The target is a response regulator from Spirosoma.

Target sequence: MKVPAGSQTIVYIDSDHDDHFLIGTLFNEIAPERPVRYFSSAEPALAYLRQSEQQPFIILCEVMLRGMSGLELRETIQADEQLVKRCIPFIFMSNPVTQHLIEKAFGLTVQGFFEKSASRQQQKQELELIFKYWQTSYHPNRT

Starting binder, an antibody Fv with heavy chain H and light chain L, each numbered sequentially from its first residue: VH: QVQLVQSGAEVKKPGSSVKVSCKASGGNFSKFAISWVRQAPGQGLEWMGSIALRWDDTNYAQKFQGRVTITADESTSTAYMELSSLRSEDTAVYYCARIGSIYFEHWGQGTLVTVSS VL: DIQMTQSPSSVSASVGDRVTITCRASQGIYYQLNWYQQKPGKAPKLLIYAADELQSGVPSRFSGSGSGTDFTLTISSLQPEDFATYYCQQMKSGITFGQGTKVEIK

Modelled complex:
């Protein structure tokens, strides 16, 4: 019986530096064994994904970024044969959340869309649900 | 464009308390995490504690537990650090710093606190 | 608590020299290591974050490397404005600084 690889990286993409710190404190509580890579824009994140030999566990991304948006980033990933075959879960965490944005995101076949919460407890519960689902479910990033 | 401006130097007697202020301008103070870092003369940097304002969450270094209290007033965009039961080894420059991303992005100018008889 | 140990405590160097400063964490911190420069009477200034990412406006002669527990800051060709004290700092779990490394003119 093989233990799932629990040391894979969380990729967090958000132009808001305050959210890096705040959400990062939750990552340390929920999954202290996972390294985290923080990006303020899409282009450095793409470079990291293209160069990294280890598959990230998950990508958590804000929709509104400086420069290339999160939606444009997802579109770019879907058009890149090398990136799309890696099958990394891509989930939006954003404010505000509108029906239009949800429809666009799922048209790009993302694996989830969640609202950033002002409540620490609610935000932690959302992340726990996301992490538990992807740690448990069978998918290509799992051995 | 975030700027942090601290209160002026203070001279205190052993056994008393000091409260240093850190006023922020620019950015959205209600989302900030503010840390306090001190530096004794000729010594290194020592983290004391932080407050994350969005969640009203404070964390203190073990060394300062029970002596330090970090608070904030959103109406004035000001963070405070109070250190009690002062001793001569508490003589230091006290900095406030905003945590941005995974590093201290903005620093106050520092406040010298001298503890002497 | 994660303890951060810098080496050396000080280094005496000339303009143009290559300077290397090391930082060791007491437990694994992945890439969550920052380097700061501090000049007398001034607040620290960020040089490098996430072990090897150069902060905007920092000259390219500064570089960082390492992951896990062992980290290095390198100044490839020391300039007069680089004489300062350098601190590593982890933010993986709590916040701790190394004790500092003073770079002095020879």

None of the binders described here was ever made or tested; the structures are computed, and every effect on binding is a prediction.

The first trial paired two edits: arginine in place of H:Phe32, in the first heavy-chain loop (CDR-H1), and glycine in place of L:Tyr31, in the first light-chain loop (CDR-L1). My guess, following the prediction, is that the pair weakens binding, so the starting design remained the current lead. H:Phe32 had made only marginal contact with the target's Asp18, and arginine formed a salt bridge with it, as expected of opposite charges. L:Tyr31 had rested against the target's Pro35 and Arg37, whereas glycine, with no side chain to offer, held neither. The new charge pair apparently did not make up for what was lost, though the two edits were not separated.

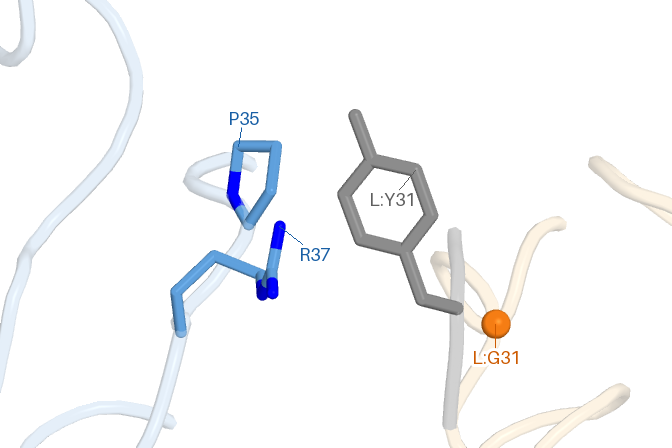
In this close-up of glycine in place of L:Tyr31, the old side chain is gray, the new residue orange, and the target's Pro35 and Arg37 blue. Dashes in these pictures mark polar contacts in a single prediction; a bond that most other predictions lack is treated as absent in the text.

Trial 2 put isoleucine in place of H:Ala52, in CDR-H2, and threonine in place of H:Ile102, in CDR-H3. Relative to the current lead, the two edits together were predicted to make the interaction with the target stronger, and both were carried forward. H:Ala52 had only grazed the target's Phe21 and Leu22; the larger isoleucine settled firmly against Phe21. H:Thr102 kept the contact with the target's Tyr38 that isoleucine had made. The gain came even though H:Arg54 lost its salt bridge with the target's Asp19. Added greasy contact at Phe21 is a plausible reason, but this trial alone cannot divide the credit.

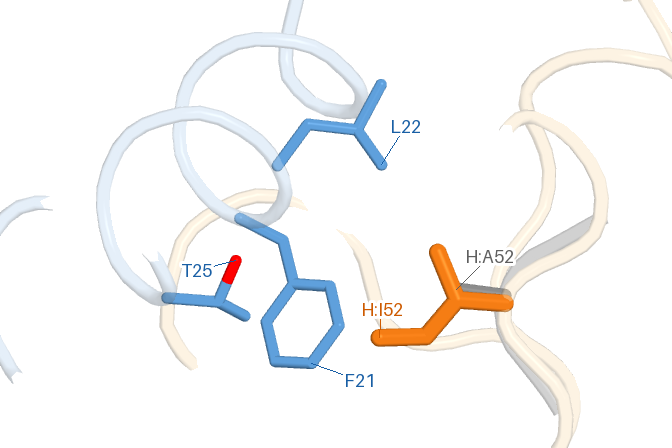
Isoleucine in place of H:Ala52, shown with the target's Phe21, Leu22 and Thr25.

Trial 3 introduced aspartate in place of H:Ser101 and aspartate in place of H:Glu105, both in CDR-H3. Incorporating the pair was predicted to reduce affinity by a large margin, and the current lead stood. H:Ser101 sat against the target's His17 and His20, with hydrogen bonds to both, and aspartate was modelled keeping all of these contacts. H:Glu105 had hydrogen-bonded to His17; aspartate, one carbon shorter, made no lasting contact. That loss may have contributed, but it seems small beside the size of the drop, which the contacts do not fully explain.

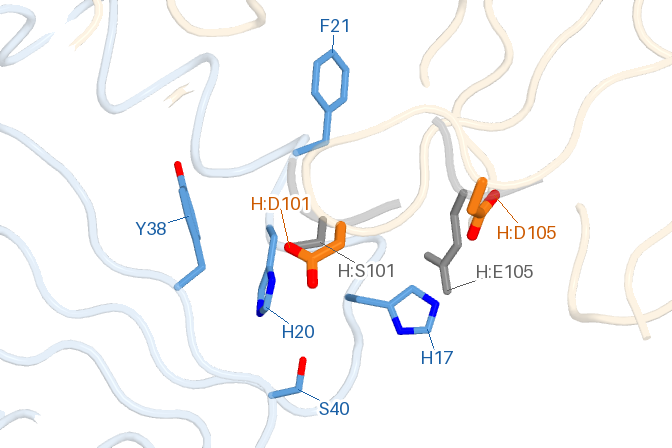
Aspartate in place of H:Ser101 and aspartate in place of H:Glu105, with the target's His17, His20, Phe21, Tyr38 and Ser40.

Trial 4 combined valine in place of H:Ile99, in CDR-H3, with asparagine in place of L:Tyr31, in CDR-L1. Engineered into the current lead, the two mutations were predicted to preserve binding to the target, about as strong as before, and neither was adopted. Valine still lay against the target's Phe21, as isoleucine had. L:Tyr31 had by now only the target's Arg37 as a partner, and asparagine made no more than fleeting contact with Arg37 and its neighbor Val36. Valine is only slightly smaller than isoleucine and just as nonpolar, which probably explains why the Phe21 contact survived.

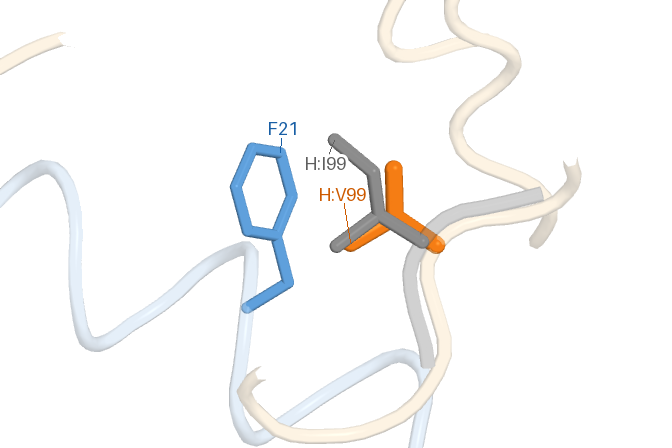
Valine in place of H:Ile99, beside the target's Phe21.

Trial 5 returned to the same heavy-chain position with a single edit, phenylalanine in place of H:Ile99. My guess, again from the prediction, is that this edit weakens binding severely; isoleucine stayed in the current lead. The contact with the target's Phe21 was still there in the model, so the contact list does not account for the fall. Phenylalanine is bulkier than isoleucine, and a lack of room for it is one possible reason, consistent with the smaller valine having been tolerated.

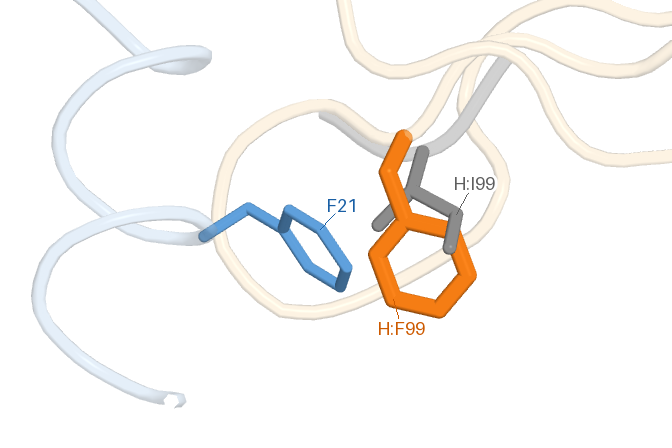
Phenylalanine in place of H:Ile99, beside the target's Phe21.

Trial 6 made one edit, glutamate in place of H:Asp57, in CDR-H2. Relative to the current lead, it was predicted to make the interaction with the target stronger, and glutamate was carried forward. In that lead, H:Asp57 had no lasting contact with the target. Glutamate carries the same negative charge on a side chain one carbon longer, and it formed a salt bridge with the target's Arg120. The extra reach is the likely reason, and because this was a lone edit, the predicted gain belongs to it.

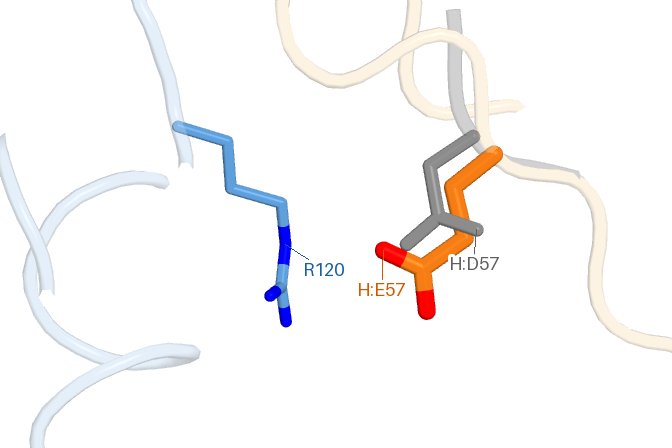
Glutamate in place of H:Asp57, with the target's Arg120.

Trial 7 joined glutamine in place of H:Glu105, in CDR-H3, to glutamate in place of L:Tyr31, in CDR-L1. Incorporating both was predicted to reduce affinity, and the current lead was kept. Glutamine preserved the hydrogen bond to the target's His17. On the light chain, tyrosine's contact with the target's Arg37 disappeared, and glutamate did little more than brush Pro35. Glutamate could in principle have paired with the positive Arg37, but no such bridge appeared in the model. Losing the tyrosine contact may have hurt, although the trial does not isolate it from the change at H:105.

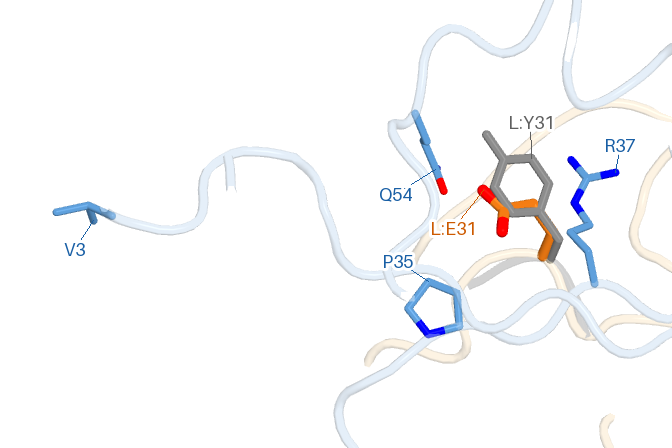
Glutamate in place of L:Tyr31, with the target's Val3, Pro35, Arg37 and Gln54.

Trial 8 set tyrosine in place of H:Arg98, in CDR-H3, alongside arginine in place of L:Gly28, in CDR-L1. Engineered into the current lead, the pair of mutations was predicted to loosen binding to the target by a wide margin, and neither was kept. H:Arg98 had held the target's Asp18 through a salt bridge; tyrosine, which is uncharged, managed only a hydrogen bond to it. Position L:28 had no lasting target contact before or after. The lost charge pairing is therefore the likelier cause, though the edits were tried together.

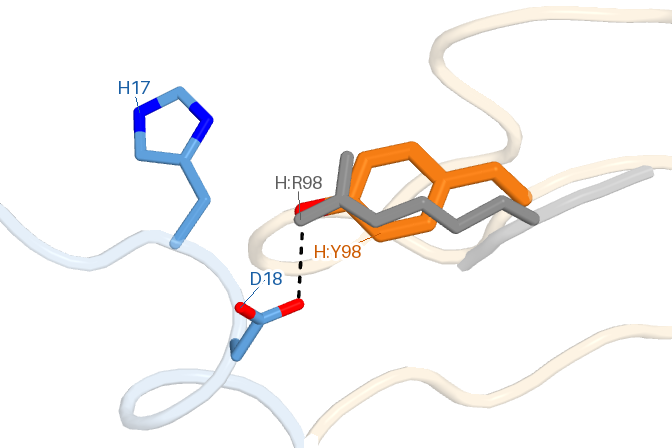
Tyrosine in place of H:Arg98, with the target's His17 and Asp18.

Trial 9 brought together aspartate in place of H:Ser101, in CDR-H3, and glutamine in place of L:Lys92, in CDR-L3. My guess, as the prediction has it, is that the combination weakens binding greatly, and the current lead was unchanged. Aspartate once more kept serine's contacts with the target's His17 and His20. L:Lys92 had used its backbone to hydrogen-bond the target's Asn28 and its side chain to reach the backbone of Pro32; glutamine retained the first bond and lost the second. Aspartate at H:101 had now featured in two steep predicted losses with different partners. Its added negative charge may be unwelcome there, but the contacts do not show why.

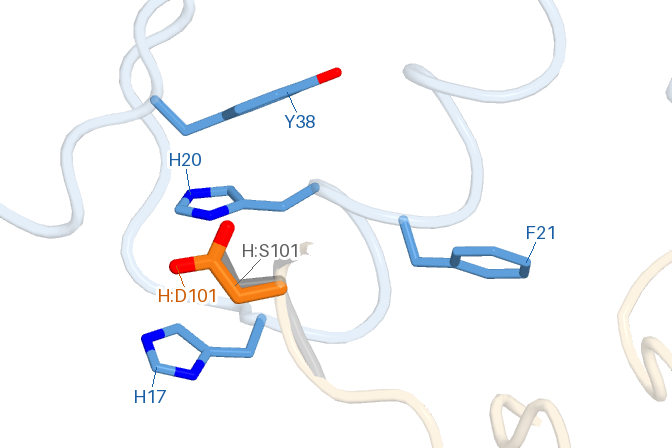
Aspartate in place of H:Ser101, with the target's His17, His20, Phe21 and Tyr38.

Trial 10 placed leucine in place of H:Arg54, in CDR-H2, and leucine in place of L:Tyr30, in CDR-L1. Relative to the current lead, the two edits were predicted to make the interaction with the target stronger, and both were carried forward. H:Arg54 had lain against the target's Leu22 and Ala118; leucine kept only the Ala118 contact. L:Tyr30 had touched Glu33 and Pro35 and hydrogen-bonded to the backbone of Glu33, while leucine kept just the contact with Glu33. Elsewhere, L:Gln32 gained a hydrogen bond to the target's Asn28. A nonpolar side chain may suit the surroundings of Ala118 better than a charged one, but direct contacts fell at both positions, so the gain is not well explained and cannot be assigned to either edit.

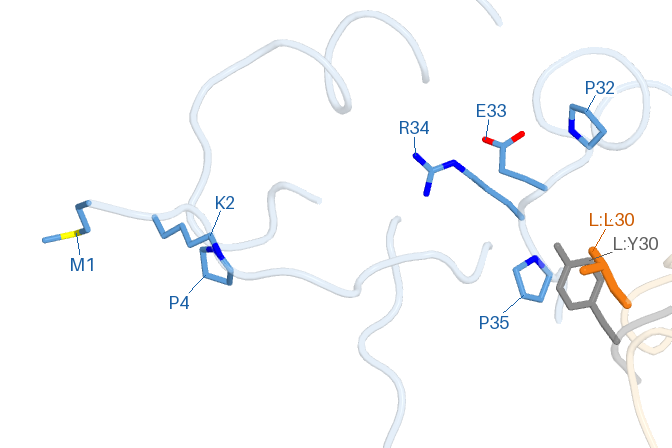
Leucine in place of L:Tyr30, with the target's Met1, Lys2, Pro4, Pro32, Glu33, Arg34 and Pro35.

Trial 11 changed two neighbors in CDR-H3: alanine in place of H:Arg98 and phenylalanine in place of H:Gly100. Incorporating them was predicted to reduce affinity by a large margin, so the current lead remained. Alanine has no charge and little reach, and the salt bridge with the target's Asp18 vanished. Phenylalanine gained contact with the target's His17, which glycine had hardly met, but the modelled binder also shifted on the target. Loss of the charge pair fits the earlier result with tyrosine at H:98, yet the bulk added at H:100 could have done damage too.

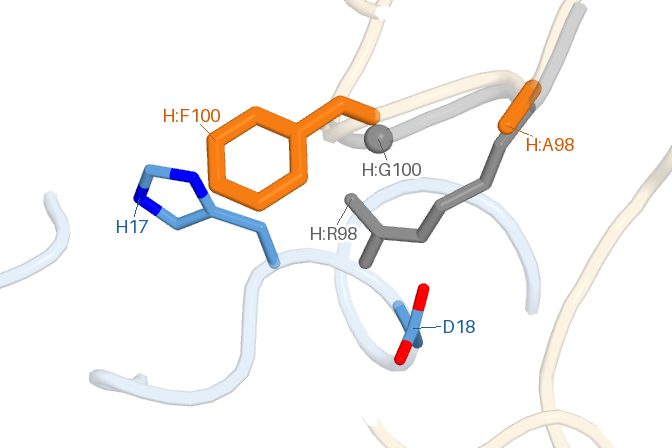
Alanine in place of H:Arg98 and phenylalanine in place of H:Gly100, with the target's His17 and Asp18.

Trial 12 tested arginine in place of H:Trp55, in CDR-H2, with leucine in place of H:Ile99, in CDR-H3. Engineered into the current lead, these mutations were predicted to loosen binding to the target drastically, and both were set aside. H:Trp55 had covered the target's Leu22, Thr25, Leu26 and Arg120 and hydrogen-bonded to the backbone of Ala118. The variant could not be placed on the target with any certainty, so its new contacts cannot be read. Arginine would bring positive charge close to the target's own Arg120 and give up tryptophan's broad aromatic surface, a reasonable explanation, though leucine's share is unknown.

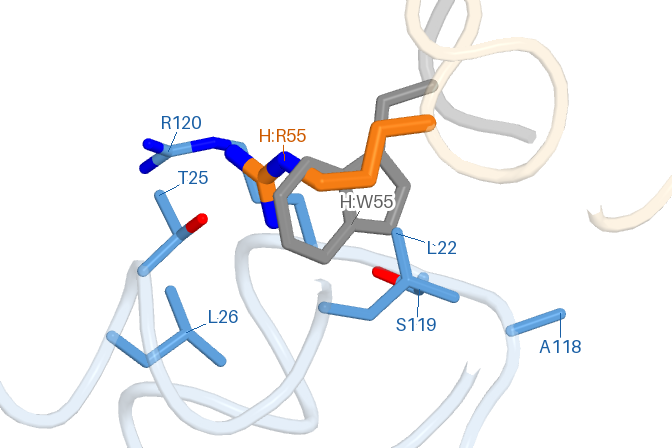
Arginine in place of H:Trp55, with the variant laid onto the earlier design's pose, near the target's Leu22, Thr25, Leu26, Ala118, Ser119 and Arg120.

Trial 13 altered CDR-L1 twice, with phenylalanine in place of L:Leu30 and leucine in place of L:Gln32. My guess, in line with the prediction, is that the pair leaves binding essentially unchanged, and the current lead was retained. Phenylalanine, the larger side chain, touched the target's Glu33, Arg34 and Pro35, where leucine had met only Glu33. Leucine at L:32 could not replace glutamine's hydrogen bond to the target's Asn28, although L:Lys92 formed one to that residue instead. Gains and losses may simply have offset each other.

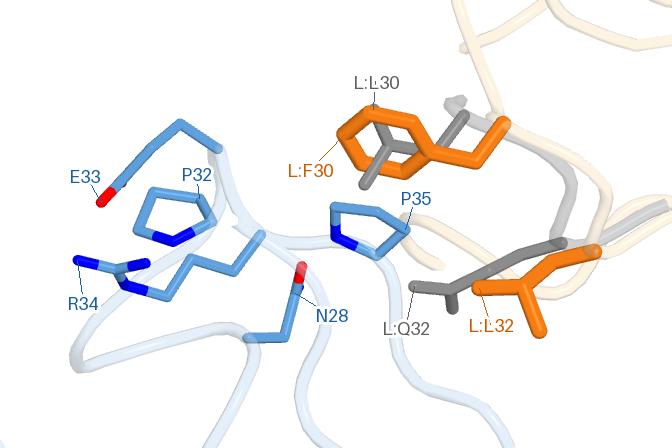
Phenylalanine in place of L:Leu30 and leucine in place of L:Gln32, with the target's Asn28, Pro32, Glu33, Arg34 and Pro35.

Trial 14 made a single edit, glutamate in place of H:Trp55, in CDR-H2. Relative to the current lead, it was predicted to make the interaction with the target far weaker, and tryptophan stayed. Glutamate kept none of tryptophan's contacts, and the modelled binder moved to a different pose. With that move, H:Glu57 lost its salt bridge with Arg120 and H:Leu54 its contact with Ala118. A small charged side chain cannot supply the wide nonpolar surface of tryptophan, which is probably why the arrangement failed, and here no second edit clouds the reading.

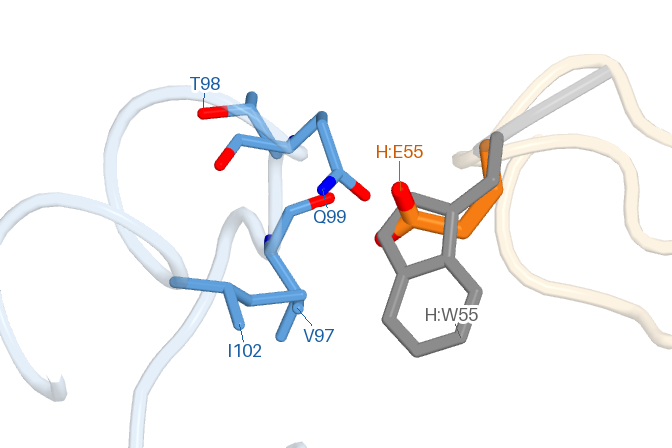
Glutamate in place of H:Trp55, with the old binder laid onto the new pose, near the target's Val97, Thr98, Gln99 and Ile102.

Trial 15 exchanged one residue of CDR-H3, with valine in place of H:Thr102. Incorporating it was predicted not to alter affinity noticeably, and threonine was kept. Both side chains rested against the target's Tyr38. They are close in size, and threonine's hydroxyl made no recorded bond to the target, so its removal probably cost little.

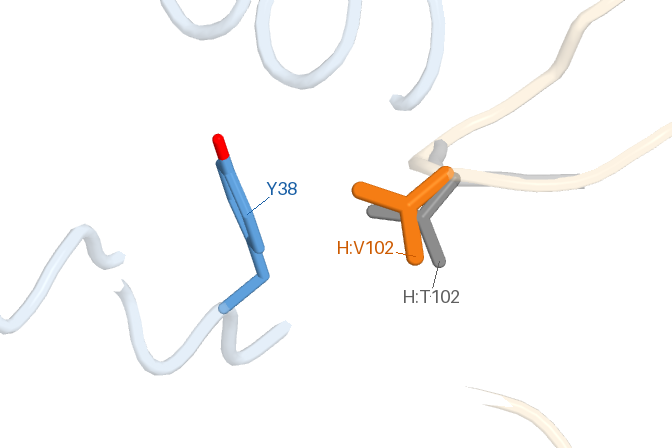
Valine in place of H:Thr102, beside the target's Tyr38.

Trial 16 put isoleucine in place of H:Thr102, restoring the residue of the starting design. Engineered into the current lead, the mutation was predicted to preserve binding to the target at about the same level, and it was not adopted. Isoleucine made the same contact with Tyr38. This bears on the second trial: if the residue at H:102 matters so little, most of that predicted gain probably came from isoleucine at H:52, although the surrounding design had changed in the meantime.

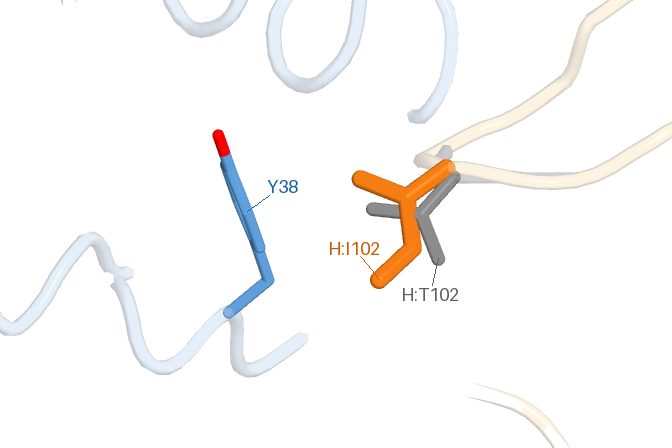
Isoleucine in place of H:Thr102, beside the target's Tyr38.

The best design overall was therefore the lead set in trial 10, predicted to bind far better than the start. It carries isoleucine at H:52, leucine at H:54, glutamate at H:57, threonine at H:102 and leucine at L:30.

Final binder: VH: QVQLVQSGAEVKKPGSSVKVSCKASGGNFSKFAISWVRQAPGQGLEWMGSIILLWDETNYAQKFQGRVTITADESTSTAYMELSSLRSEDTAVYYCARIGSTYFEHWGQGTLVTVSS VL: DIQMTQSPSSVSASVGDRVTITCRASQGILYQLNWYQQKPGKAPKLLIYAADELQSGVPSRFSGSGSGTDFTLTISSLQPEDFATYYCQQMKSGITFGQGTKVEIK

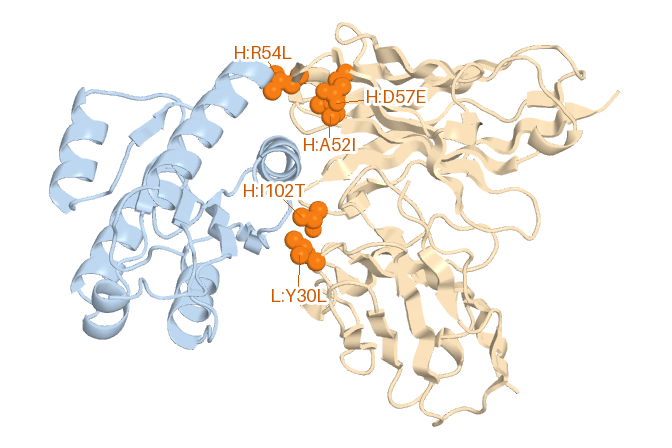
The whole final complex, with the target pale blue, the binder pale orange, and the side chains that differ from the start shown as orange spheres.

The predictions favor a binder whose heavy chain carries most of the interface. At its center they favor tryptophan at H:55, spread over the target's Leu22, Thr25, Leu26 and Arg120; both charged replacements were predicted to be far worse, one of them as a lone edit. Around Phe21 they favor compact, nonpolar side chains: isoleucine at H:52, and isoleucine or valine at H:99. Phenylalanine at H:99 is best avoided, while leucine there was seen only alongside the loss of H:Trp55 and remains unjudged.

Charge should be matched to the target's. Its acidic Asp16, Asp18 and Asp19 face H:Lys31 and H:Arg98, and both trials that removed the arginine were predicted to be far worse, though each carried a second edit. More positive charge is not automatically better, as arginine at H:32 came with a predicted loss. Near the target's Arg120, an acidic side chain long enough to reach is favored, and glutamate at H:57 is the clearest single gain. At H:54 leucine is acceptable and perhaps preferable to arginine.

Against His17 and His20, serine at H:101 is the safer choice, since aspartate accompanied a large predicted loss both times. Glutamate at H:105 is worth keeping, although its replacements were never tested alone. Position H:102 is forgiving: threonine, valine and isoleucine all sat against Tyr38 with similar predicted binding.

The light chain appears to play a supporting role near the target's Asn28 and the stretch from Pro32 to Arg37. Leucine or phenylalanine seems to serve at L:30. At L:31, glycine and glutamate accompanied predicted losses while asparagine did not, so tyrosine is a sensible default rather than a proven need. Lysine at L:92 is also best left in place, though its one replacement was tried beside aspartate at H:101 and cannot be judged separately.